The target is a minor tail protein from Nocardia, possibly one domain of it, numbered along the chain shown: MPMIVVTGGESFQPSGMNKNGTQKLTGSWAEITGWTADTGNYPGSTLSGNGLRAQGSNPNASVNATLAFSGASGTGPTQQARILVNGTVVATGQQLIGASGTLTASATVALSEGDVVTVQAFGTAQLSGWESTISAAGSHVRIT
The starting binder is a nanobody, also numbered sequentially: EVQLVESGGGLVQAGGSLRLSCVASGIIISDYKMAWYRQPPGNERDWVATIKGDISLYADSVKGRFTVSRDNAKNTLYLQMNSLEPEDTATYYCWDSDEVIWGQGTLVTVSS

Computed backbone of the complex, before any changes:
């Protein structure tokens, strides 16, 4: 079987990471940190800094980010998340209004072996410093 | 290990008052943003009130009727609820900013 036709980076495997610890949002887009590779459910998963590394190549990879938030105070607090691949924004999720809930962002993108997926979020609040907090429970990223 | 335990809920007629308590262990509550939330039956959790340092904020629906406070010697957060309305019926939850811990909740039922 010719190696040049169908191999080399074609072996795509799903990957995942889960958030450790909490992270308070600010009024500016900030990278979400404190991740652990979910090798139990997604064997082979690795991180690059605060990003999940793609395993293999897929021209139509599904990337999903989920961030559980709570603790925003005041009237009309907002929160929003977005997905980046190698530092470029590829999807921005719906803005949510409220003191608690679940942020999502989803993209279908071409990924190559070793591409790095990161997540950013921001929140607003009536007073600076009173923005919502991302919890570890319920917060994760999946490449499938 | 942080724990928050709410108490003080019950059945009360409209116009009445209740004081809820949240006893904390594993944190010193004066160091953190603390809040009350409520979940009406069949609905999402709504923010009620937050205290951080000397500043308190309230949801518009409870301003002038509810007061959040704390007793640092007892490591306890309070919610004084006056002029209760049927719309205040909910399970009330204490929240802390350190590890994003919720209590188990205390039910308040306001009858007409």
């Amino acid at each position: 079987m010719p190696m040049i036709v169908v191999t080399g980076g074609e072996s795509f495997q799903p990957s995942g990471m889960n958030k450790n610890g909490t992270q308070k949002l600010t009024g500016s887009w900030a990278e979400i940190t404190g991740w652990t590779a979910d090798t139990g459910n997604y064997p082979g998963s690795t991180l690059s800094g605060n990003g999940l590394r793609a395993q293999g190549s897929n021209p139509n990879a599904s990337v999903n980010a989920t961030l559980a938030f709570s603790g925003a105070s005041g009237t009309g607090p907002t929160q929003q998340a977005r997905i980046l691949v190698n530092g470029t924004v590829v999807a921005t999720g719906q803005q949510l209004i409220g003191a608690s809930g679940t942020l999502t962002a989803s993209a279908t993108v071409a990924l190559s072996e070793g591409d790095v997926v990161t997540v950013q979020a921001f929140g607003t609040a009536q007073l600076s410093g009173w923005e919502s907090t991302i919890s570890a429970a319920g917060s994760h990223v999946r490449i499938t | 290990e942080v724990q928050l335990v709410e108490s003080g809920g019950g059945l009360v007629q409209a116009g009445g008052s209740l004081r809820l308590s949240c006893v904390a262990s594993g944190i010193i509550i004066s160091d953190y943003k603390m809040a009350w939330y409520r979940q009406p039956p069949g609905n999402e959790r709504d923010w009620v009130a937050t205290i951080k340092g000397d500043i308190s904020l309230y949801a518009d629906s409870v301003k002038g009727r509810f007061t959040v406070s704390r007793d640092n010697a007892k490591n306890t957060l309070y919610l004084q609820m006056n002029s209760l309305e049927p719309e205040d019926t909910a399970t009330y939850y204490c929240w802390d900013s350190d590890e994003v811990i919720w209590g188990q909740g205390t039910l308040v039922t306001v009858s007409s």
Every structure and every binding outcome here is a prediction computed from modelled complexes of target and binder, not a measurement.

Problem: The first reference is the starting nanobody itself. Its residue 51 lies in the second binding loop, CDR2, and the mutation I51F replaces a branched aliphatic side chain with a larger, flat aromatic ring. What happens to the predicted binding?

Solution: The modelled interface deteriorates, and the reference stays as it is. Neither Ile51 nor Phe51 can be assigned a contact, because the model does not place either binder on the target with confidence. The extra bulk of the ring may be unwelcome, but no contact is available to confirm it.

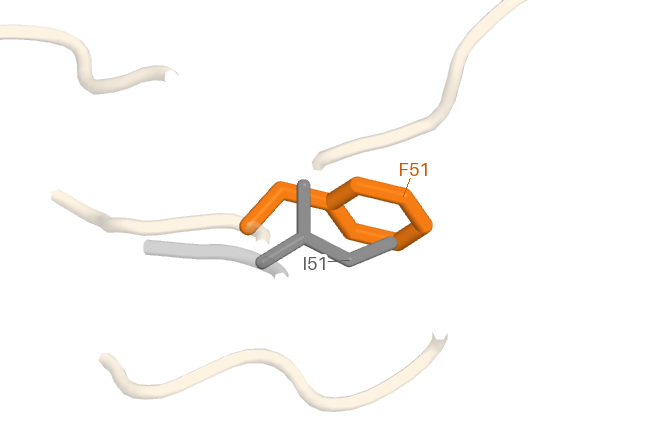
Close-up of I51F, with the old side chain in gray and the new one in orange; target residues would be blue, but none is close enough to be drawn. Throughout, dashed lines are the polar contacts of just the one model drawn; a bond that most other predictions lack is treated as absent in the text.

Problem: Consider a mutant with four changes to the same reference, K33Y + I55M + W95D + D98V. In CDR1, a positive charge gives way to a phenol. In CDR2, one hydrophobic side chain replaces another. In CDR3, an aromatic becomes an acid and an acid becomes a small hydrophobic. Does this redistribution of charge and grease help?

Solution: It does not: the modelled interface deteriorates, and the starting nanobody remains the reference. Again there is no trustworthy placement before or after, so the contacts explain nothing. With four mutations made together, none can be singled out for the loss.

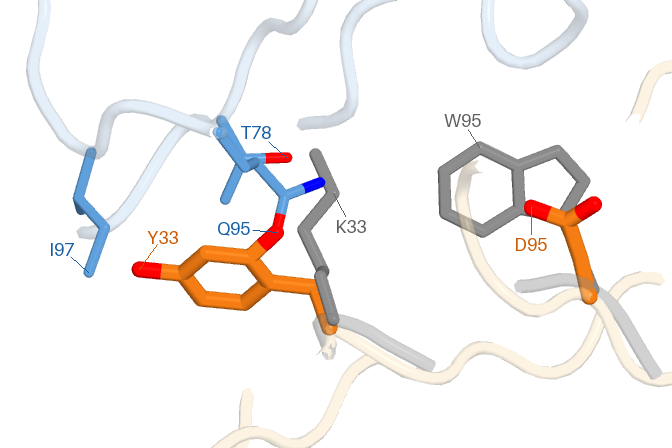
Close-up of K33Y and W95D, with the old binder laid onto the new pose and target residues Thr78, Gln95 and Ile97 drawn.

Problem: Now take T50G, a single mutation in CDR2 of the starting nanobody. It strips the side chain down to a hydrogen, removing a methyl and a hydroxyl. Is anything gained by having less?

Solution: The modelled interface improves, and the T50G mutant becomes the reference. Thr50 has no reliable position against the target, whereas Gly50 sits in a confidently placed complex, just grazing the target's Trp130. So slight a contact can hardly be the source of the gain; more likely, the missing side chain leaves room for the large indole of Trp130.

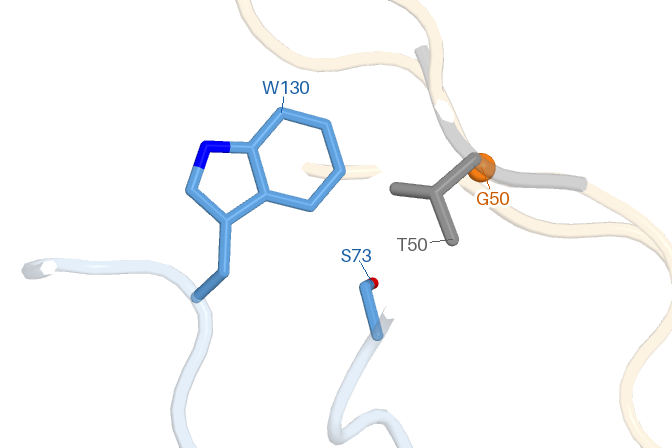
Close-up of T50G, with target residues Ser73 and Trp130 drawn.

Problem: Four mutations now go into the new reference: Y32E + G50T + L57F + V100I. An acid enters CDR1, threonine returns at position 50, an aromatic replaces leucine in CDR2, and CDR3 gains one methylene. Can the binder absorb all this?

Solution: The modelled interface deteriorates markedly, so the reference keeps Gly50 and the rest of its sequence. In that reference, Leu57 packs against the target's Ser73, Leu127 and Trp130, and Val100 lies against Thr22, Thr133 and Ser135, while Tyr32 has no lasting contact. The mutant loses its confident placement altogether. G50T alone would merely restore the starting nanobody, already ranked lower, so it plausibly contributes; the shares of the other three cannot be separated.

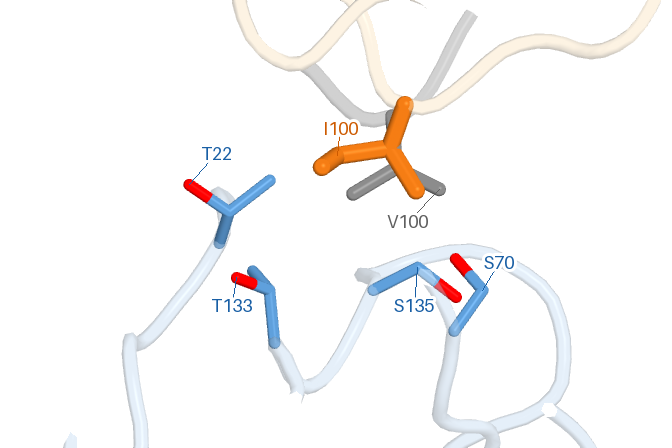
Close-up of V100I, with target residues Thr22, Ser70, Thr133 and Ser135 drawn.

Problem: Position 33 sits in CDR1. The mutation K33I exchanges a long, positively charged side chain for a purely hydrophobic one. Which character matters more here, the charge or the grease?

Solution: With isoleucine in place, the modelled interface deteriorates, and Lys33 stays in the reference. The lysine side chain hydrogen-bonds to the backbone of the target's Gly71, Trp130 and Glu131, and also packs on Trp130. Ile33 keeps the packing but has no polar group with which to make the hydrogen bonds, and their loss probably accounts for the drop.

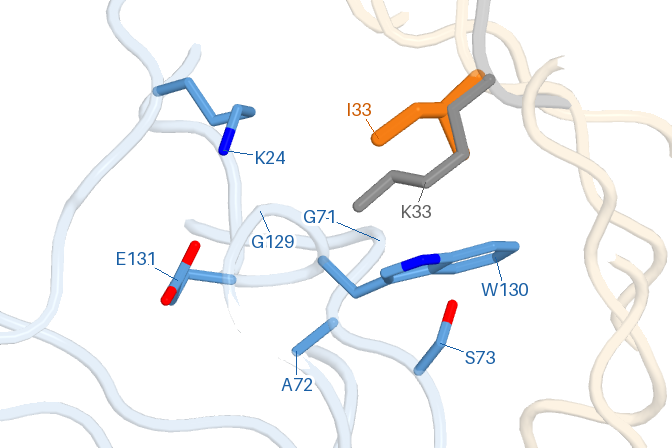
Close-up of K33I, with target residues Lys24, Gly71, Ala72, Ser73, Gly129, Trp130 and Glu131 drawn.

Problem: In CDR3, D98T removes a negative charge and leaves a small, neutral, polar side chain. How much does the acid at position 98 matter?

Solution: Very little, it seems: the modelled interface is essentially unchanged, and the reference keeps Asp98. The backbone of Asp98 hydrogen-bonds to the target's Thr22, while Thr98 only brushes that residue. Elsewhere, the binder's Ile55 picks up packing on Leu127, which may offset the lost hydrogen bond.

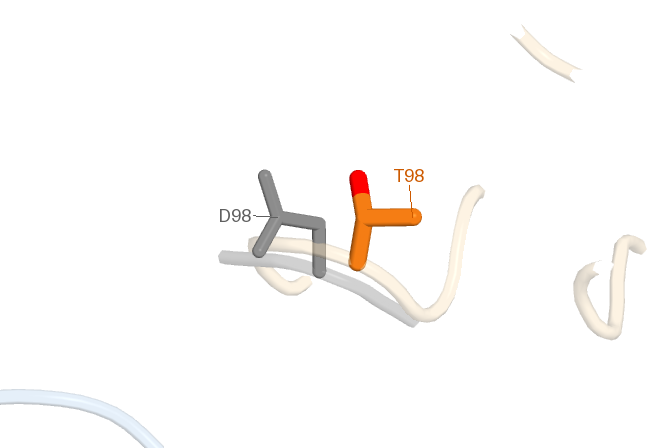
Close-up of D98T, with no target residue close enough to be drawn.

Problem: The next mutant carries I55Y + L57F + W95L + D98N. Two aliphatic side chains in CDR2 become aromatic, while in CDR3 an aromatic becomes aliphatic and an acid becomes its neutral amide. Is hydrophobic character enough, whatever its shape?

Solution: The modelled interface deteriorates sharply, and none of the four is carried forward. In the reference, Ile55 packs on the target's Trp130, and Leu57 on Ser73, Leu127 and Trp130. Trp95 hydrogen-bonds to Ser70 and packs on Ser70 and Gly71, and the backbone of Asp98 bonds to Thr22. The mutant has no dependable placement in which to look for replacements. W95L does remove the indole's hydrogen-bonding group, but the blame cannot be divided among mutations made together.

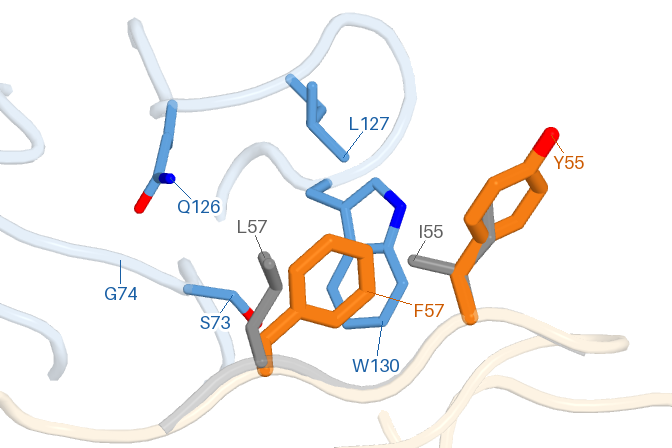
Close-up of I55Y and L57F, with the mutant laid onto the earlier design's pose and target residues Ser73, Gly74, Gln126, Leu127 and Trp130 drawn.

Problem: Back to position 50 in CDR2, where the reference has glycine. G50M adds a long, flexible, hydrophobic side chain near an aromatic target residue. Does it find something to hold?

Solution: The modelled interface deteriorates by a wide margin, and Gly50 remains. Glycine merely skims Trp130, yet with Met50 the confident placement disappears. Bulk at this position probably collides with the target rather than packing on it.

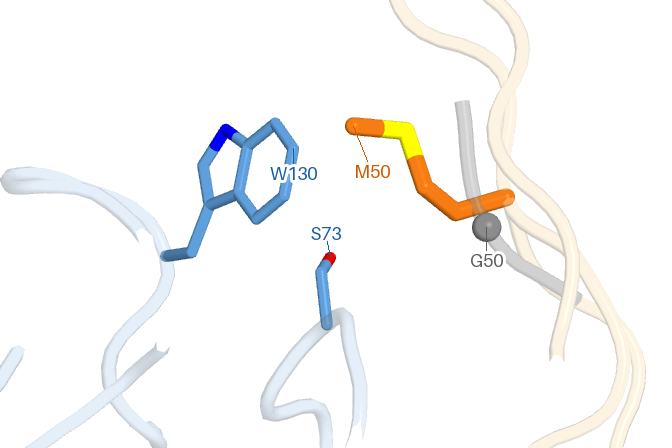
Close-up of G50M, with target residues Ser73 and Trp130 drawn.

Problem: Perhaps methionine is simply too long. G50V offers a compact, branched hydrophobic side chain at the same place. Is that small enough?

Solution: Here too, a large deterioration of the modelled interface follows, and the reference is unchanged. The light touch of Gly50 on Trp130 gives way to a binder with no settled position. Even a modest side chain appears to be too much.

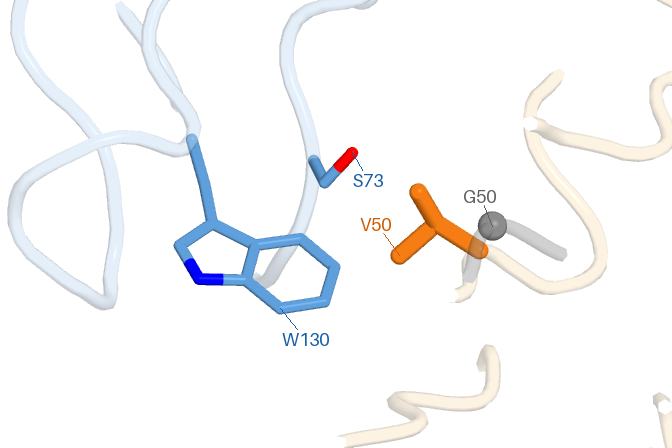
Close-up of G50V, with target residues Ser73 and Trp130 drawn.

Problem: One residue along in CDR2, I51L swaps two isomers: same atoms, same hydrophobic character, different branching. Does the interface notice?

Solution: Hardly. The modelled interface holds steady, and the reference keeps Ile51. Both side chains only just reach the target's Trp130, so there is little for the change of shape to disturb. The binder's Tyr37 does lose its packing on Ala99, without visible consequence for the ranking.

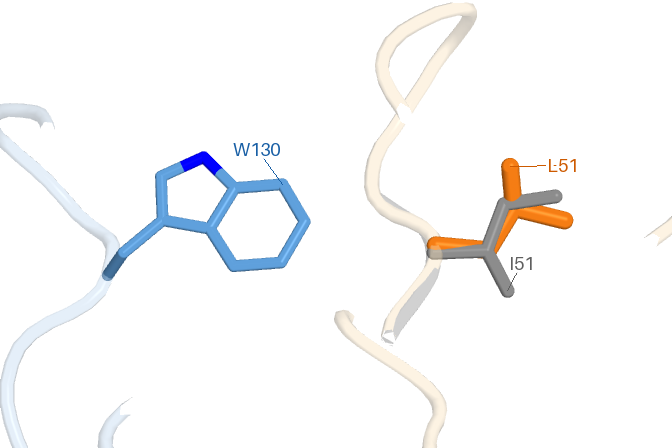
Close-up of I51L, with target residue Trp130 drawn.

Problem: G50W places the largest natural side chain at position 50, where it might stack on the target's own tryptophan. Does aromaticity succeed on its own terms?

Solution: No; the modelled interface deteriorates severely, and glycine stays. The slight Gly50 contact with Trp130 is not replaced by stacking, since the mutant has no credible pose. As with methionine and valine, size is the likely obstacle.

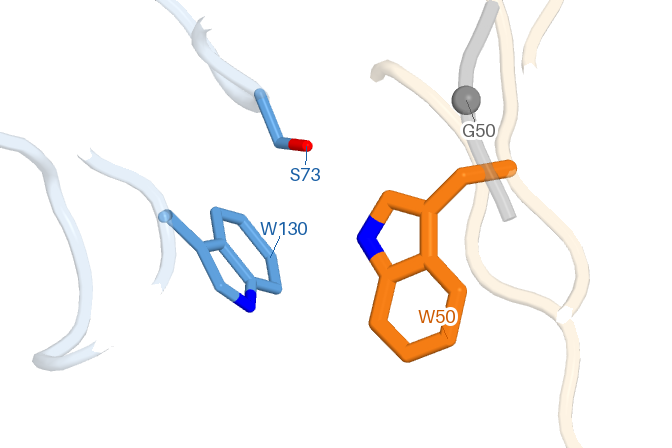
Close-up of G50W, with target residues Ser73 and Trp130 drawn.

Problem: L57I, also in CDR2, is another exchange of isomers, moving the branch point closer to the backbone. Is it as harmless as an isomer swap sounds?

Solution: This time the modelled interface deteriorates, and Leu57 is retained. Leucine packs on the target's Ser73, Leu127 and Trp130; with Ile57, the confident placement is gone. Size and polarity barely change, so shape is the remaining suspect, though the contacts cannot prove it.

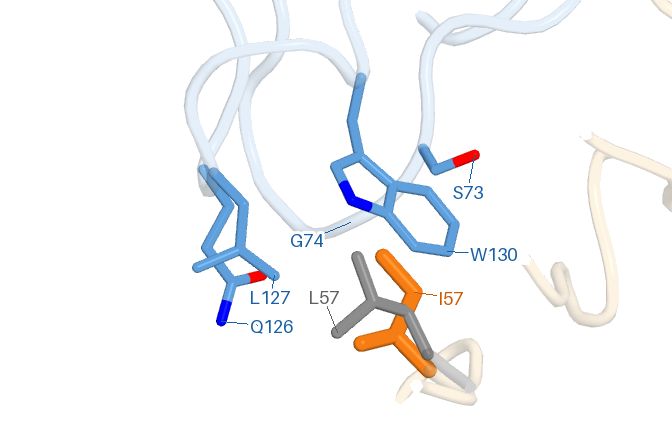
Close-up of L57I, with target residues Ser73, Gly74, Gln126, Leu127 and Trp130 drawn.

Problem: At position 98 in CDR3, D98N keeps nearly the same size and shape but removes the negative charge. What does the neutral amide do?

Solution: The modelled interface stays level, and the reference keeps Asp98. Before and after, the residue's backbone hydrogen-bonds to the target's Thr22. That bond does not involve the side chain, which probably explains why changing it matters so little.

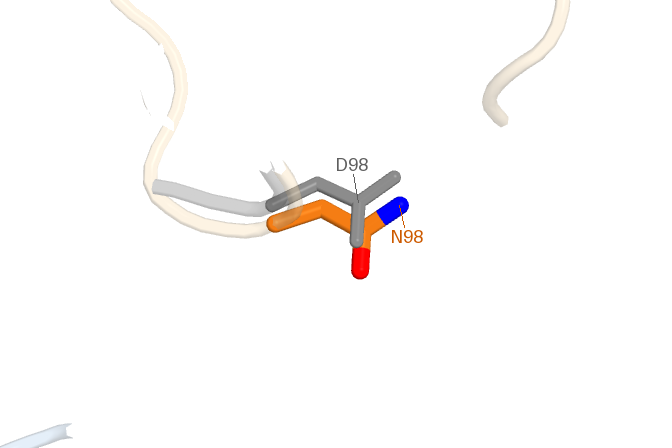
Close-up of D98N, with no target residue close enough to be drawn.

Problem: S97E, in CDR3, replaces a small, neutral side chain with a longer, negatively charged one. Is there a use for an acid here?

Solution: The modelled interface improves, and the S97E mutant becomes the reference. Ser97 makes only marginal contact with the target's Thr22 and Thr133, whereas Glu97 forms a salt bridge with Lys24. Opposite charges plausibly supply the gain, even though the binder's own Lys52 now lies near Lys24, a pairing of like charges that should count against it.

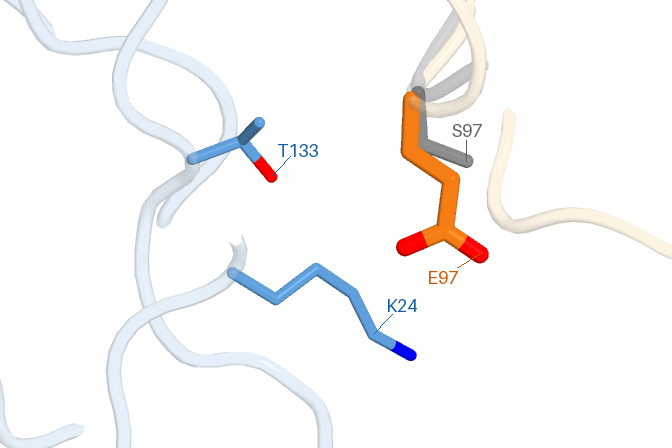
Close-up of S97E, with target residues Lys24 and Thr133 drawn.

Problem: From this reference comes a mutant with I51M + W95F + E97I + D98E. CDR2 receives a more flexible hydrophobic; CDR3 trades an indole for a phenyl ring, loses one acid and lengthens another. Does the new balance work?

Solution: The modelled interface deteriorates heavily, and the reference retains all four original residues. What is at stake is Glu97's salt bridge with the target's Lys24, Trp95's hydrogen bond to Ser70 and packing on Ser70 and Gly71, the backbone bond from Asp98 to Thr22, and a faint touch of Ile51 on Trp130. No firm placement survives. E97I certainly removes the charge that pairs with Lys24, but its share of the loss is not isolated.

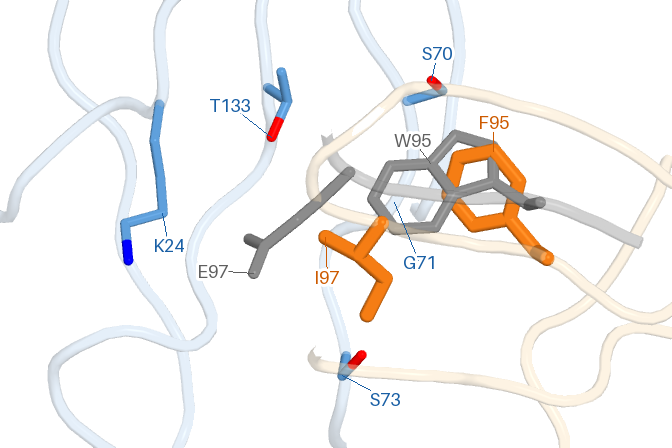
Close-up of W95F and E97I, with target residues Lys24, Ser70, Gly71, Ser73 and Thr133 drawn.

Problem: Another fourfold mutant of the same reference has Y32T + M34I + I55M + V100A. Two changes fall in CDR1, one in CDR2 and one in CDR3, and two of them trim side chains considerably. What does the binder make of them?

Solution: The modelled interface improves greatly, and this mutant becomes the reference. Curiously, the mutated positions show little gain. Residues 32 and 34 lack steady target contact throughout, Met55 packs on Leu127 and Trp130 just as Ile55 does, and Ala100 keeps Thr133 and Ser135 but gives up Thr22. The new contacts come from unmutated framework residues: Tyr37 moves its hydrogen bond from the backbone of Ala99 to that of Ala72 and packs there, while Trp47 leaves Ala99 and hydrogen-bonds to Gln126. A small resettling of the binder may explain this, but no single mutation earns the credit.

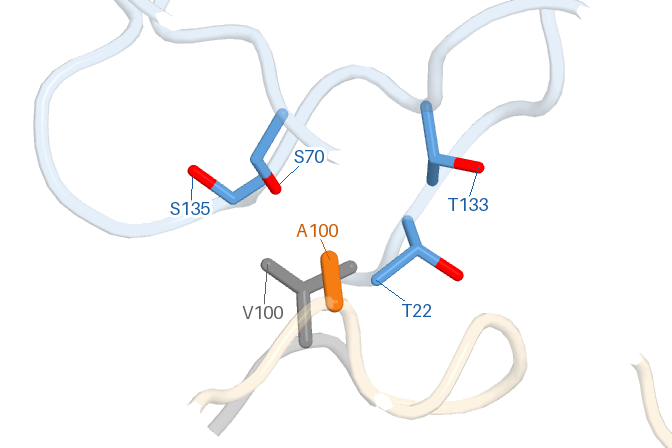
Close-up of V100A, with target residues Thr22, Ser70, Thr133 and Ser135 drawn.

Problem: E97D in CDR3 keeps the negative charge but shortens the side chain by one methylene. Is the charge all that counts?

Solution: It is not: the modelled interface deteriorates steeply, and Glu97 stays. Asp97 still forms the salt bridge with the target's Lys24 and even adds a hydrogen bond to Thr133, but it loses the packing on Lys24. Elsewhere, Trp47 exchanges its hydrogen bond to Gln126 for one to Ser73 and no longer packs on Trp130, and Met55 lets go of Leu127. The shorter acid may keep its salt bridge only at the expense of these neighbours.

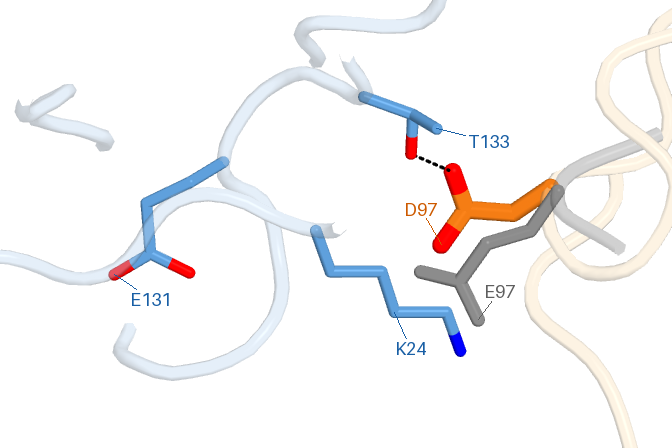
Close-up of E97D, with target residues Lys24, Glu131 and Thr133 drawn.

The best design overall is therefore the reference left standing, which combines T50G and S97E with Y32T + M34I + I55M + V100A. Its modelled interface is confident and greatly improved over the start: EVQLVESGGGLVQAGGSLRLSCVASGIIISDTKIAWYRQPPGNERDWVAGIKGDMSLYADSVKGRFTVSRDNAKNTLYLQMNSLEPEDTATYYCWDEDEAIWGQGTLVTVSS

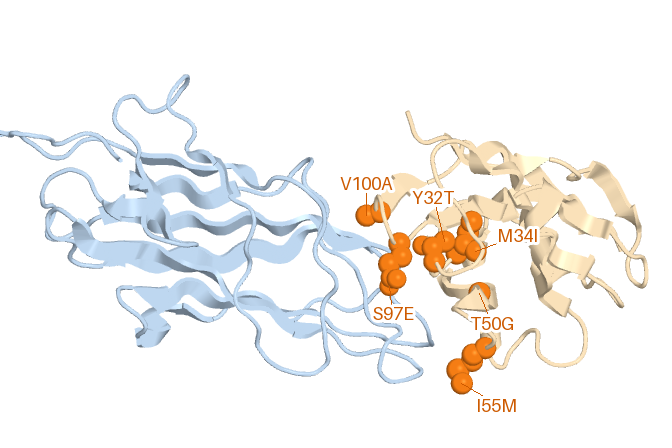
The whole final complex, with the target in pale blue, the binder in pale orange, and the side chains that differ from the start shown as orange spheres.

What, then, does this target want from a binder? The predictions favor a hydrophobic patch around the target's Trp130 and Leu127, bordered by polar partners. Leu57 and Met55 supply the grease. Leucine is preferred to isoleucine at 57, while methionine at 55 appears in both a losing and a winning combination, so its own value is open. Position 50 wants glycine: threonine, valine, methionine and tryptophan all rank lower there. Position 33 wants a side chain that both packs and hydrogen-bonds, as lysine does; Lys52 likewise packs on Trp130 and bonds to the backbone of Gly129.

On the other side, Lys24 calls for an acid with the reach of glutamate at 97, since aspartate keeps the charge but loses ground. Trp95 packs and hydrogen-bonds around Ser70; its replacements fail only in company, so its importance is likely rather than shown. Small Ala100 fits against Thr133 and Ser135, again without separate proof. The framework residues Tyr37 and Trp47 add hydrogen bonds and packing and are worth preserving. Position 98 works through its backbone and tolerates asparagine or threonine, and position 51 accepts leucine as readily as isoleucine. Above all, the predictions advise against bulk at 50, a purely greasy side chain at 33, and a shortened acid at 97.